Side-chain changes in an antibody Fv against glutaredoxin

Target, glutaredoxin: MSAPPNSPAATGAAISSEPNPVREAIAKAIAEHRVILFMKGTPEAPACGFSARTVAALKALDAPFAAVDVLPDPRIRQELSAISSWPTIPQLFVDGELLGGCDIVTEMYESGELAAALR

Starting Fv, with heavy chain (HC) and light chain (LC) each numbered sequentially: VH: QVQLVQSGAEVKKPGSSVKVSCKASGGTFRRYVISWVRQAPGQGLEYLGYILVIFDNTNYNEKFKGRVTITADKSTSTAYMELSSLRSEDTAVYYCARANPPSVFFFSKPMVWGQGTMVTVSS VL: DVVMTQSPLSLPVTLGQPASISCRSSQSLVLVDVFILLNWFQQRPGQSPRRLIYKASNRASGVPDRFSGSGSGTDFTLKISRVEAEDVGVYYCMQNFQLPATFGQGTKLEIK

Folding the sequences together gives this model.
Amino acid sequence: MSAPPNSPAATGAAISSEPNPVREAIAKAIAEHRVILFMKGTPEAPACGFSARTVAALKALDAPFAAVDVLPDPRIRQELSAISSWPTIPQLFVDGELLGGCDIVTEMYESGELAAALR
Amino acid sequence: QVQLVQSGAEVKKPGSSVKVSCKASGGTFRRYVISWVRQAPGQGLEYLGYILVIFDNTNYNEKFKGRVTITADKSTSTAYMELSSLRSEDTAVYYCARANPPSVFFFSKPMVWGQGTMVTVSS
Amino acid sequence: DVVMTQSPLSLPVTLGQPASISCRSSQSLVLVDVFILLNWFQQRPGQSPRRLIYKASNRASGVPDRFSGSGSGTDFTLKISRVEAEDVGVYYCMQNFQLPATFGQGTKLEIK
Repeated sequence: MSAPPNSPAATGAAISSEPNPVREAIAKAIAEHRVILFMKGTPEAPACGFSARTVAALKALDAPFAAVDVLPDPRIRQELSAISSWPTIPQLFVDGELLGGCDIVTEMYESGELAAALR
Repeated sequence: QVQLVQSGAEVKKPGSSVKVSCKASGGTFRRYVISWVRQAPGQGLEYLGYILVIFDNTNYNEKFKGRVTITADKSTSTAYMELSSLRSEDTAVYYCARANPPSVFFFSKPMVWGQGTMVTVSS
Repeated sequence: DVVMTQSPLSLPVTLGQPASISCRSSQSLVLVDVFILLNWFQQRPGQSPRRLIYKASNRASGVPDRFSGSGSGTDFTLKISRVEAEDVGVYYCMQNFQLPATFGQGTKLEIK
């Protein structure tokens, strides 16, 4: 466990975070899969309505995607949201970049922007 | 196409506050991350913080500890940066910039900058 | 905070000649051996900054191919293969690996 470098103990200053295996695995998955969805449940059995709607939009476009269920290991959601600065699940990544959560993805689907991003 | 238009120049006394506006047009404001950056005369760029508009989620540079507040008004598509307890060293051009989406992973889309707002702090 | 150090701070260049700007970070900007969270910005006289390069080597939309970025870890380079008059301005590297985002001091490119 590394100590914060030269931080005054009395300041309460934030400690810079170190890379960890879960965060590294998430970043690697985002890099290796053109389209990857972090969701509650699986595409075959979504565990919440937000995840279900997001999956439905992707399936309606016949878009192949990788999926990661965040529920079996709460560290997945915790580390994902820390590195993405996005507080909710699901999170959809395309070409290594976050498009958004359910309501943004749904809005993009309705406007045709999602289809364009997935081509 | 996205445009960011900032409020006009301000002259302030030490100890007062300034609130700079940044009005967005040509896109979907609620999807934006609006960042604020300043540049003192003849100096380089300095990051102040951001707001993720959809959730009103903010992050601030610790250097400005308690003096900076970033907000957004979705109904007017306008972000604001307020800097309090002004000092002469706060004299700078203040820029807003849009990156969409937020985070360390997300830089492929064009970054759009406002035109800048000169804030002068003098007695 | 991650300290970004640029060299040179002043860069006079003859039109049509190459230019090279170095940026060093106080810690690695590489996430998972894949993402390099280093950007280059250009600020022309009297204008707002614009992004030239992201992820160390990717040109932003609309940026001429005479601009290129390279490097990994802590050492990064911006190159202009043939300097044109419109390239006059100040160039900044910036990291977004660790918040707060931090910039280098800037390199002022001038035509001599």

All structures and all gains or losses in binding described here are computed predictions, and none has been checked by experiment.

1. The starting Fv is the first baseline. Its HC L52 rests against target W86, and HC F105 against target I83. What happens with HC L52V and HC F105V? Prediction: The variant underperforms the baseline by a wide margin in silico, and it cannot be placed reliably on the target. Valine keeps both positions hydrophobic but may be too short to reach these partners. The cost of each change alone is unknown.

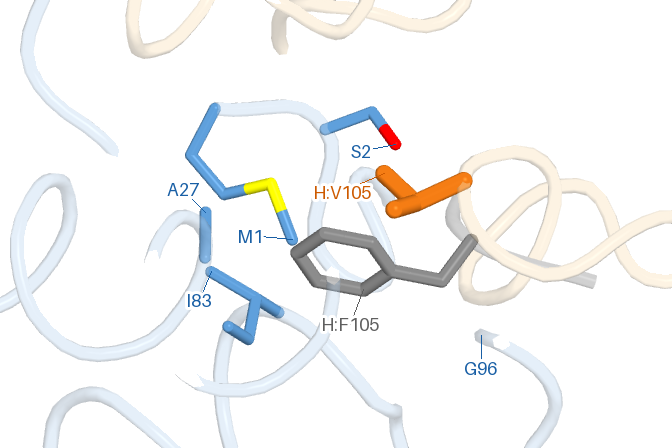
HC F105V with target A27, I83 and G96, showing the old side chain in gray, the new one in orange and target residues in blue. Throughout, dashed lines are the polar contacts of just the one model drawn; the text follows the consensus of the predictions, so the two can differ.

2. HC S103 hydrogen-bonds to the backbone of target I83 and lies against target S84, while HC M111 has no steady contact. How do HC S103G and HC M111D fare? Prediction: This pair underperforms in silico. The Fv shifts, HC G103 only grazes the target, and HC D111 makes no lasting contact. HC R31 loses its salt bridges to target E107 and E113, and HC F55 leaves target T88. New contacts, including a hydrogen bond from HC T28 to target E113, apparently do not compensate. Either change could cause the shift.

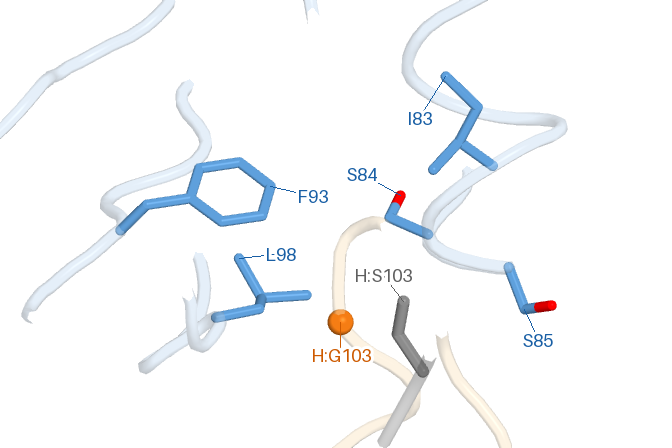
HC S103G beside target I83, S84 and F93.

3. HC R31 touches target I104 and forms salt bridges with target E107 and E113. LC F35 covers target A27 and A31. What follows from HC R31Y with LC F35Q? Prediction: The variant heavily underperforms in silico, with no dependable pose. Tyrosine has no positive charge to offer the glutamates, and glutamine puts a polar amide where a ring met two methyl groups, so both changes plausibly contribute.

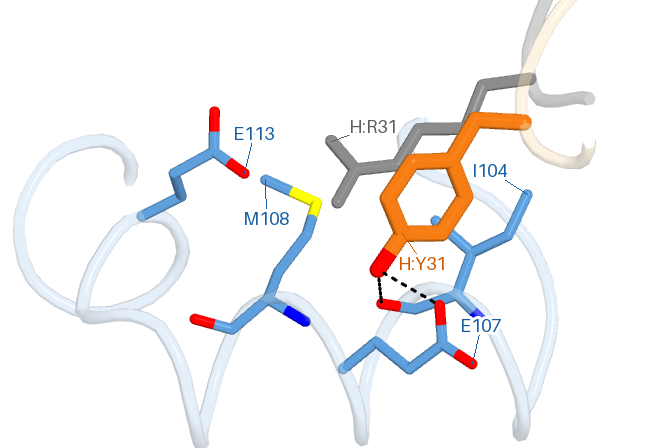
HC R31Y with target I104, E107 and E113.

4. HC F106 contacts target L98, and LC V32 sits against target E24, A27 and K28. Do HC F106K and LC V32T help or hurt? Prediction: In silico, they underperform by a large margin, and the new contacts are uncertain. A charge beside leucine or a hydroxyl against the helix may be costly, since polar groups that give up water need a partner in return.

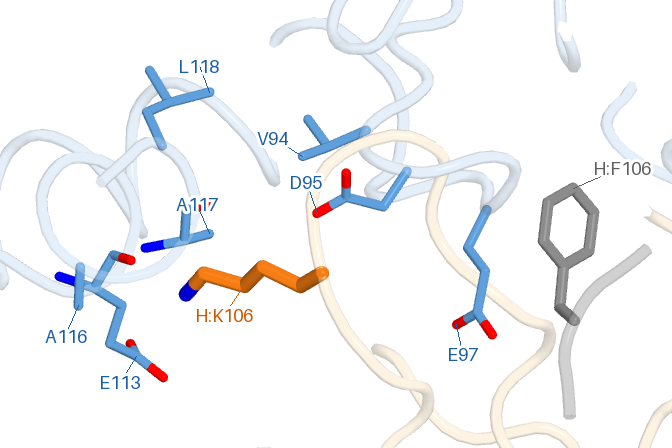
HC F106K, overlaid on the baseline pose, with target D95, E97 and E113.

5. HC R30 forms salt bridges with target D103 and E107, while HC S103 meets target I83 and S84. What is the effect of HC R30N plus HC S103D? Prediction: The result greatly underperforms in silico and yields no trustworthy pose. Both changes make the Fv more negative, which probably suits this acidic site poorly. Aspartate also cannot donate a hydrogen bond as the serine hydroxyl can.

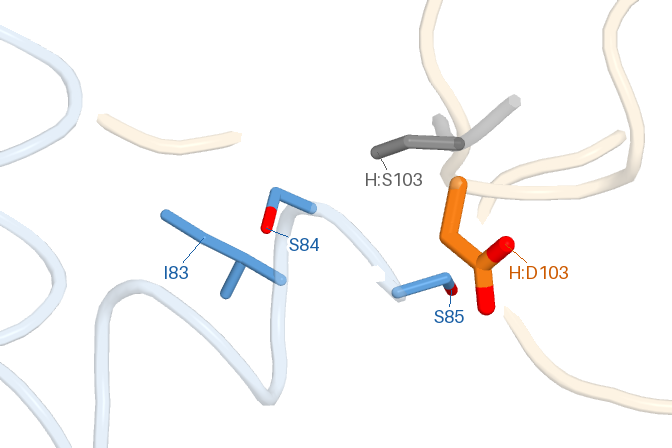
HC S103D, overlaid on the baseline pose, with target I83, S84 and S85.

6. HC L52 leans on target W86, and LC F35 on target A27 and A31. How does a variant with HC L52I and LC F35G compare? Prediction: It underperforms severely in silico, and its placement is unresolved. Glycine removes the whole side chain that covered the alanines and may loosen the loop. Isoleucine matches leucine in size but branches nearer the backbone, which could alter the fit against the tryptophan.

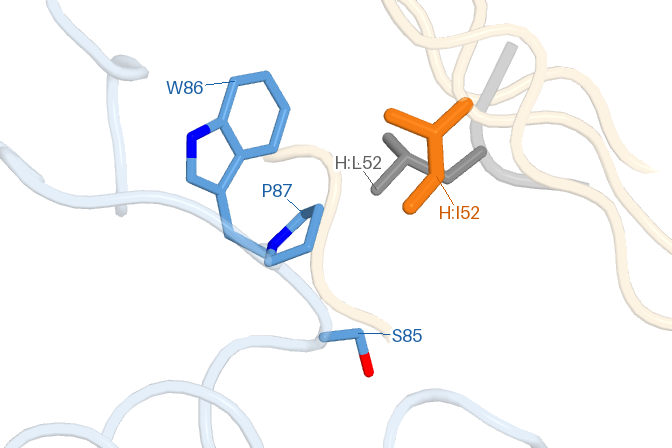
HC L52I near target S85, W86 and P87.

7. HC T28 only brushes target E107, whereas LC F35 lies across target A27 and A31. What do HC T28S and LC F35I do together? Prediction: They underperform the baseline by far in silico, leaving no reliable structure. Because the threonine makes so little contact, loss of the ring is the likelier cause, though it is not tested alone. Hydrophobicity by itself may be insufficient at LC 35.

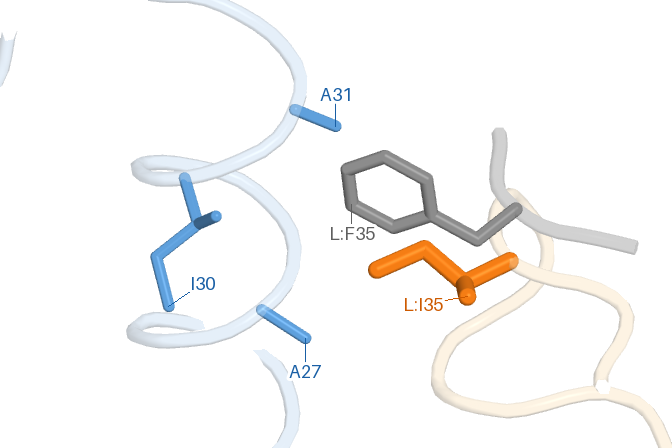
LC F35I with target A27, I30 and A31.

8. HC S108 hydrogen-bonds to target E97 through both backbone and side chain. What if HC S108N is paired with LC F35M, which replaces the ring on target A27 and A31? Prediction: This variant strongly underperforms in silico, and its contacts cannot be assigned. The longer asparagine may upset the hydrogen-bond geometry, while flexible methionine may be a poor substitute for a flat, rigid ring.

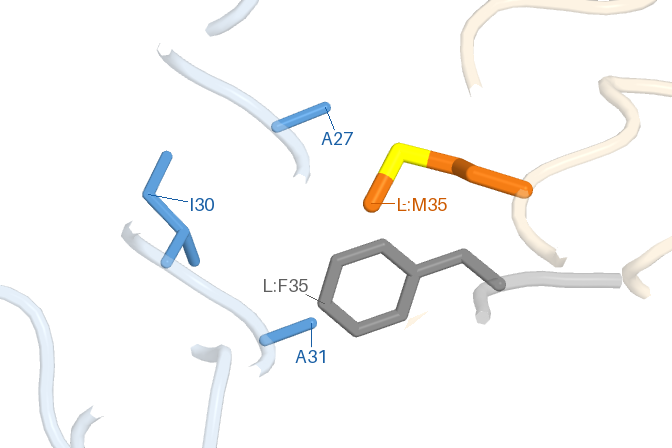
LC F35M beside target A27, I30 and A31.

9. HC R31 pairs with target E107 and E113 and touches target I104, and HC F105 meets target I83. Where do HC R31K and HC F105L leave the design? Prediction: It underperforms in silico, without a dependable pose. Charge and hydrophobic character are both preserved, so shape may matter too. Lysine spans two carboxylates less readily than arginine, and leucine offers less surface than phenylalanine.

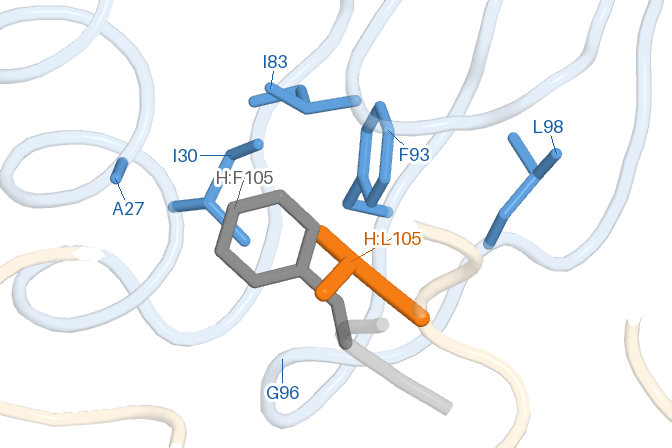
HC F105L among target A27, I30, I83, F93 and L98.

10. HC R30 pairs with target D103 and E107, and HC I54 contacts target W86 and I104. What comes of HC R30Y with HC I54V? Prediction: The combination underperforms markedly in silico, and no clear binding mode emerges. Tyrosine cannot keep the salt bridges and valine is a carbon shorter, so the variant may lose its hold on neighboring charged and nonpolar patches at once.

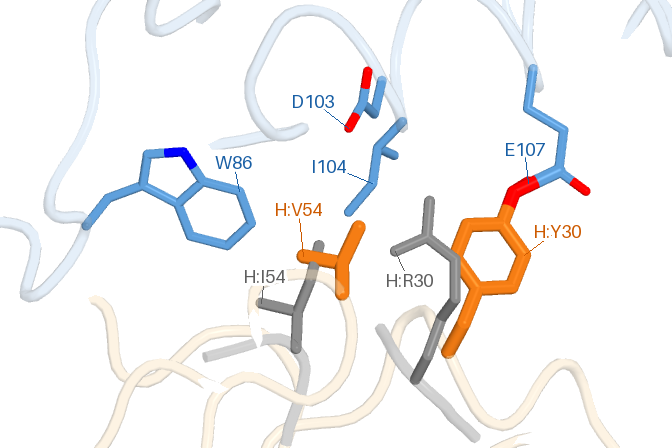
HC R30Y and HC I54V with target W86, D103, I104 and E107.

11. HC S103 sits close to target I83 and S84, and LC F35 to target A27 and A31. How does the Fv respond to HC S103F and LC F35I? Prediction: By a wide margin, it underperforms in silico, and its position on the target is uncertain. Phenylalanine may crowd the target backbone where serine fits. However, LC F35I also appears in variant 7 and could account for much of the loss.

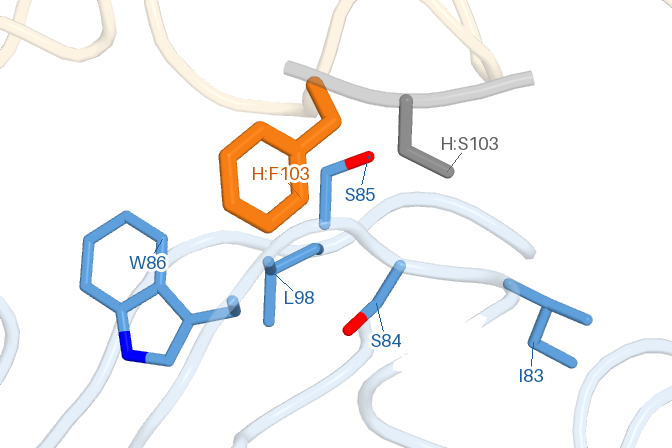
HC S103F, overlaid on the baseline pose, with target I83, S84, S85 and W86.

12. HC Y50 grazes target S85, and LC V34 rests on target A31. What results from enlarging both with HC Y50W and LC V34I? Prediction: The variant underperforms in silico. Each new residue keeps the old contact and adds none. The Fv shifts, losing the packing of HC F55 on target T88, HC S103 on target S84 and HC F106 on target L98. The added bulk seems to displace the interface.

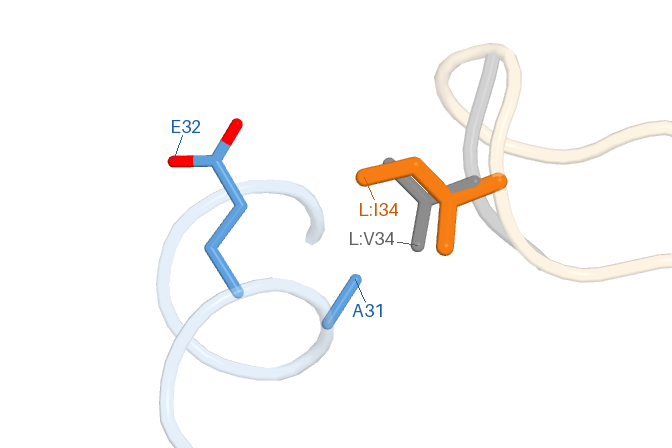
LC V34I next to target A31 and E32.

13. HC F55 lies along target W86, P87 and T88. HC S103 bonds to the backbone of target I83 and touches target S84. What happens with HC F55I and HC S103G? Prediction: The variant outperforms in silico, and both changes carry forward into a new baseline. HC I55 retains target W86 and P87, HC G103 has no steady contact, and HC I54 gains packing against target D103. Smaller residues may let the loops settle more comfortably, although the contacts alone do not explain the gain. Variant 2 also contains HC S103G, so the accompanying change appears to matter.

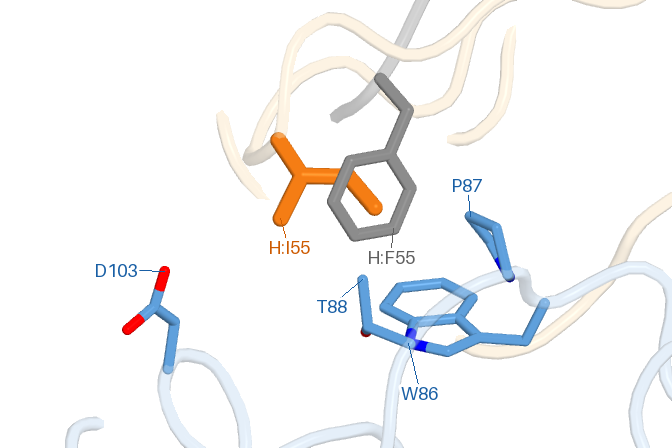
HC F55I with target W86, P87, T88 and D103.

14. In this baseline, HC P102 has no steady contact, and LC F35 still covers target A27 and A31. How do HC P102I and LC F35L compare? Prediction: They underperform in silico. HC I102 just reaches target S85, and LC L35 makes no lasting contact. LC V34 also loses target A31, and HC I55 loses target W86. Leucine seems unable to hold the light-chain loop against the helix, and removing proline may relax the heavy-chain loop.

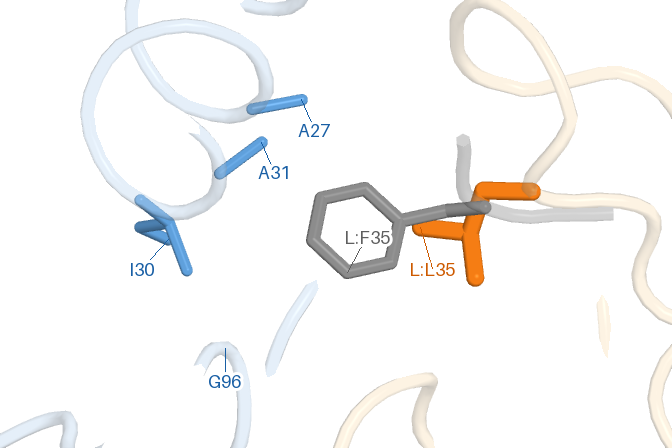
LC F35L with target A27, I30, A31 and G96.

15. HC R30 now lies against target E107 and forms a salt bridge with it, while HC I54 touches target W86, D103 and I104. What is the effect of HC R30G and HC I54L? Prediction: The pair greatly underperforms in silico and gives no reliable pose. Glycine removes both the charge and the packing surface of arginine. Leucine, with its different branching, may also fit poorly in the space isoleucine fills.

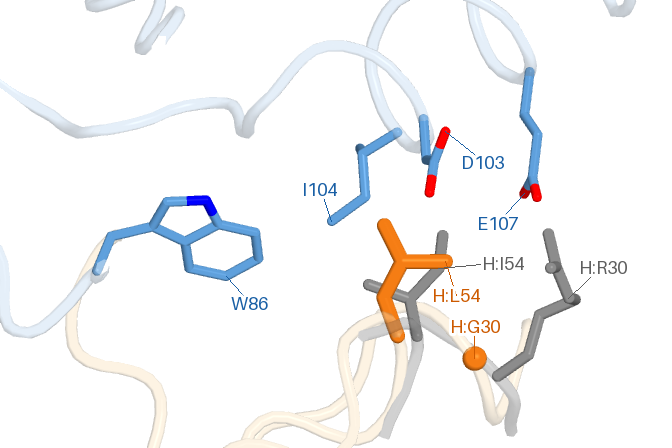
HC I54L and HC R30G, overlaid on the baseline pose, with target W86, D103, I104 and E107.

16. With HC R30 paired to target E107 and LC F35 on target A27 and A31, what follows from HC R30K and LC F35A? Prediction: In silico, this variant underperforms heavily, and its contacts remain unresolved. Alanine probably leaves a gap where the ring was. Lysine keeps the charge, but this pairing cannot show whether it would serve in place of arginine.

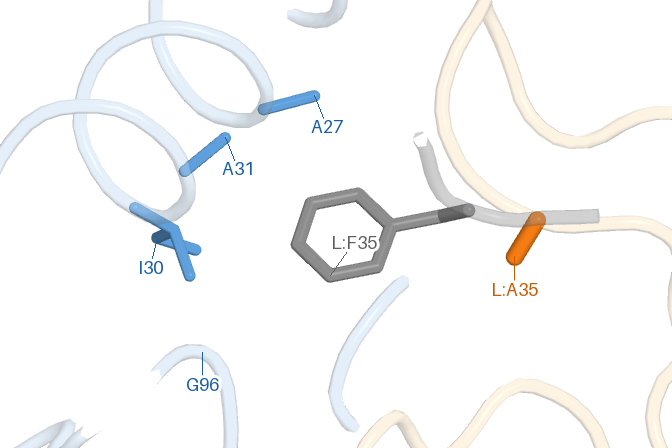
LC F35A near target A27, I30, A31 and G96.

17. HC F106 has no steady contact in the current baseline, and LC F35 meets target A27 and A31. How do HC F106S and LC F35Y fare? Prediction: Together they outperform the baseline in silico, and both are kept. LC Y35 stays against target A31 and adds a hydrogen bond to the backbone of target G96. HC S106 lightly touches target S84, E97 and L98. Its neighbors gain contacts, as HC F105 reaches target A27 and the HC F107 backbone bonds to target E97. Tyrosine likely adds a polar anchor while preserving the ring, and serine may give the loop room to settle. Neither can be credited alone.

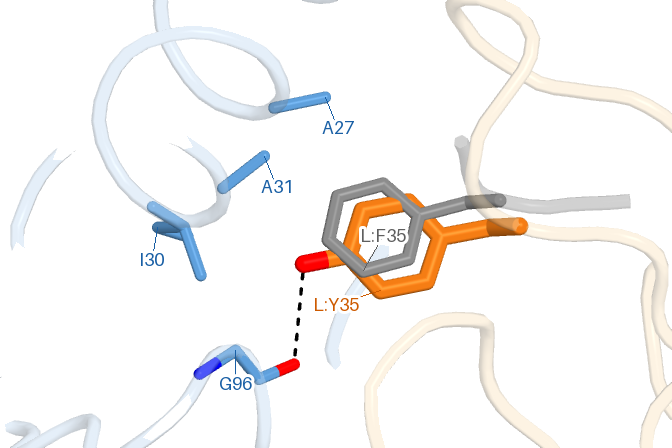
LC F35Y with target A27, I30, A31 and G96.

Variant 17 is the best design overall, carrying HC F55I, HC S103G, HC F106S and LC F35Y. It far outperforms the starting Fv in silico, and its interface is modelled with moderate confidence.

Final sequence: VH: QVQLVQSGAEVKKPGSSVKVSCKASGGTFRRYVISWVRQAPGQGLEYLGYILVIIDNTNYNEKFKGRVTITADKSTSTAYMELSSLRSEDTAVYYCARANPPGVFSFSKPMVWGQGTMVTVSS VL: DVVMTQSPLSLPVTLGQPASISCRSSQSLVLVDVYILLNWFQQRPGQSPRRLIYKASNRASGVPDRFSGSGSGTDFTLKISRVEAEDVGVYYCMQNFQLPATFGQGTKLEIK

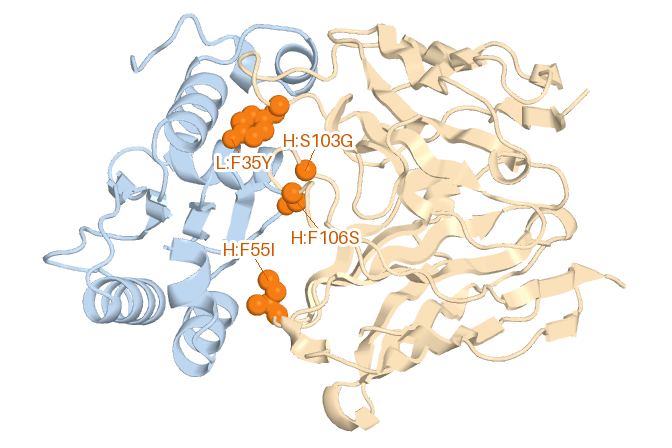
The whole final complex, with the target in pale blue, the Fv in pale orange and the side chains that differ from the start as orange spheres.

The predictions favor positive charge facing the target's acidic helical surface, with HC R30 paired to target E107 and HC R31 to target E107 and E113. Nearby, they favor the branched hydrophobic side chains of HC L52, I54 and I55 around target W86. HC F105 supplies a ring that gathers target A27, I30, I83, S84 and F93. Hydrogen bonds secure the same loop, linking its backbone to target I83, S85, E97 and L98, and the HC S108 hydroxyl to target E97. Small residues are accommodated at HC 103 and 106.

On the light chain, the favored design lays LC L31, V32 and V34 along the target helix bearing A27 and A31. An aromatic ring appears preferred at LC 35, where tyrosine can also bond to the backbone of target G96.

Because every variant changes two positions, advice on any single one is an inference. With that limit, the predictions argue against replacing either arginine, losing the ring at HC 105 or LC 35, adding negative charge at HC 103 or 111, reshaping HC L52 or I54, and enlarging HC Y50 and LC V34 together.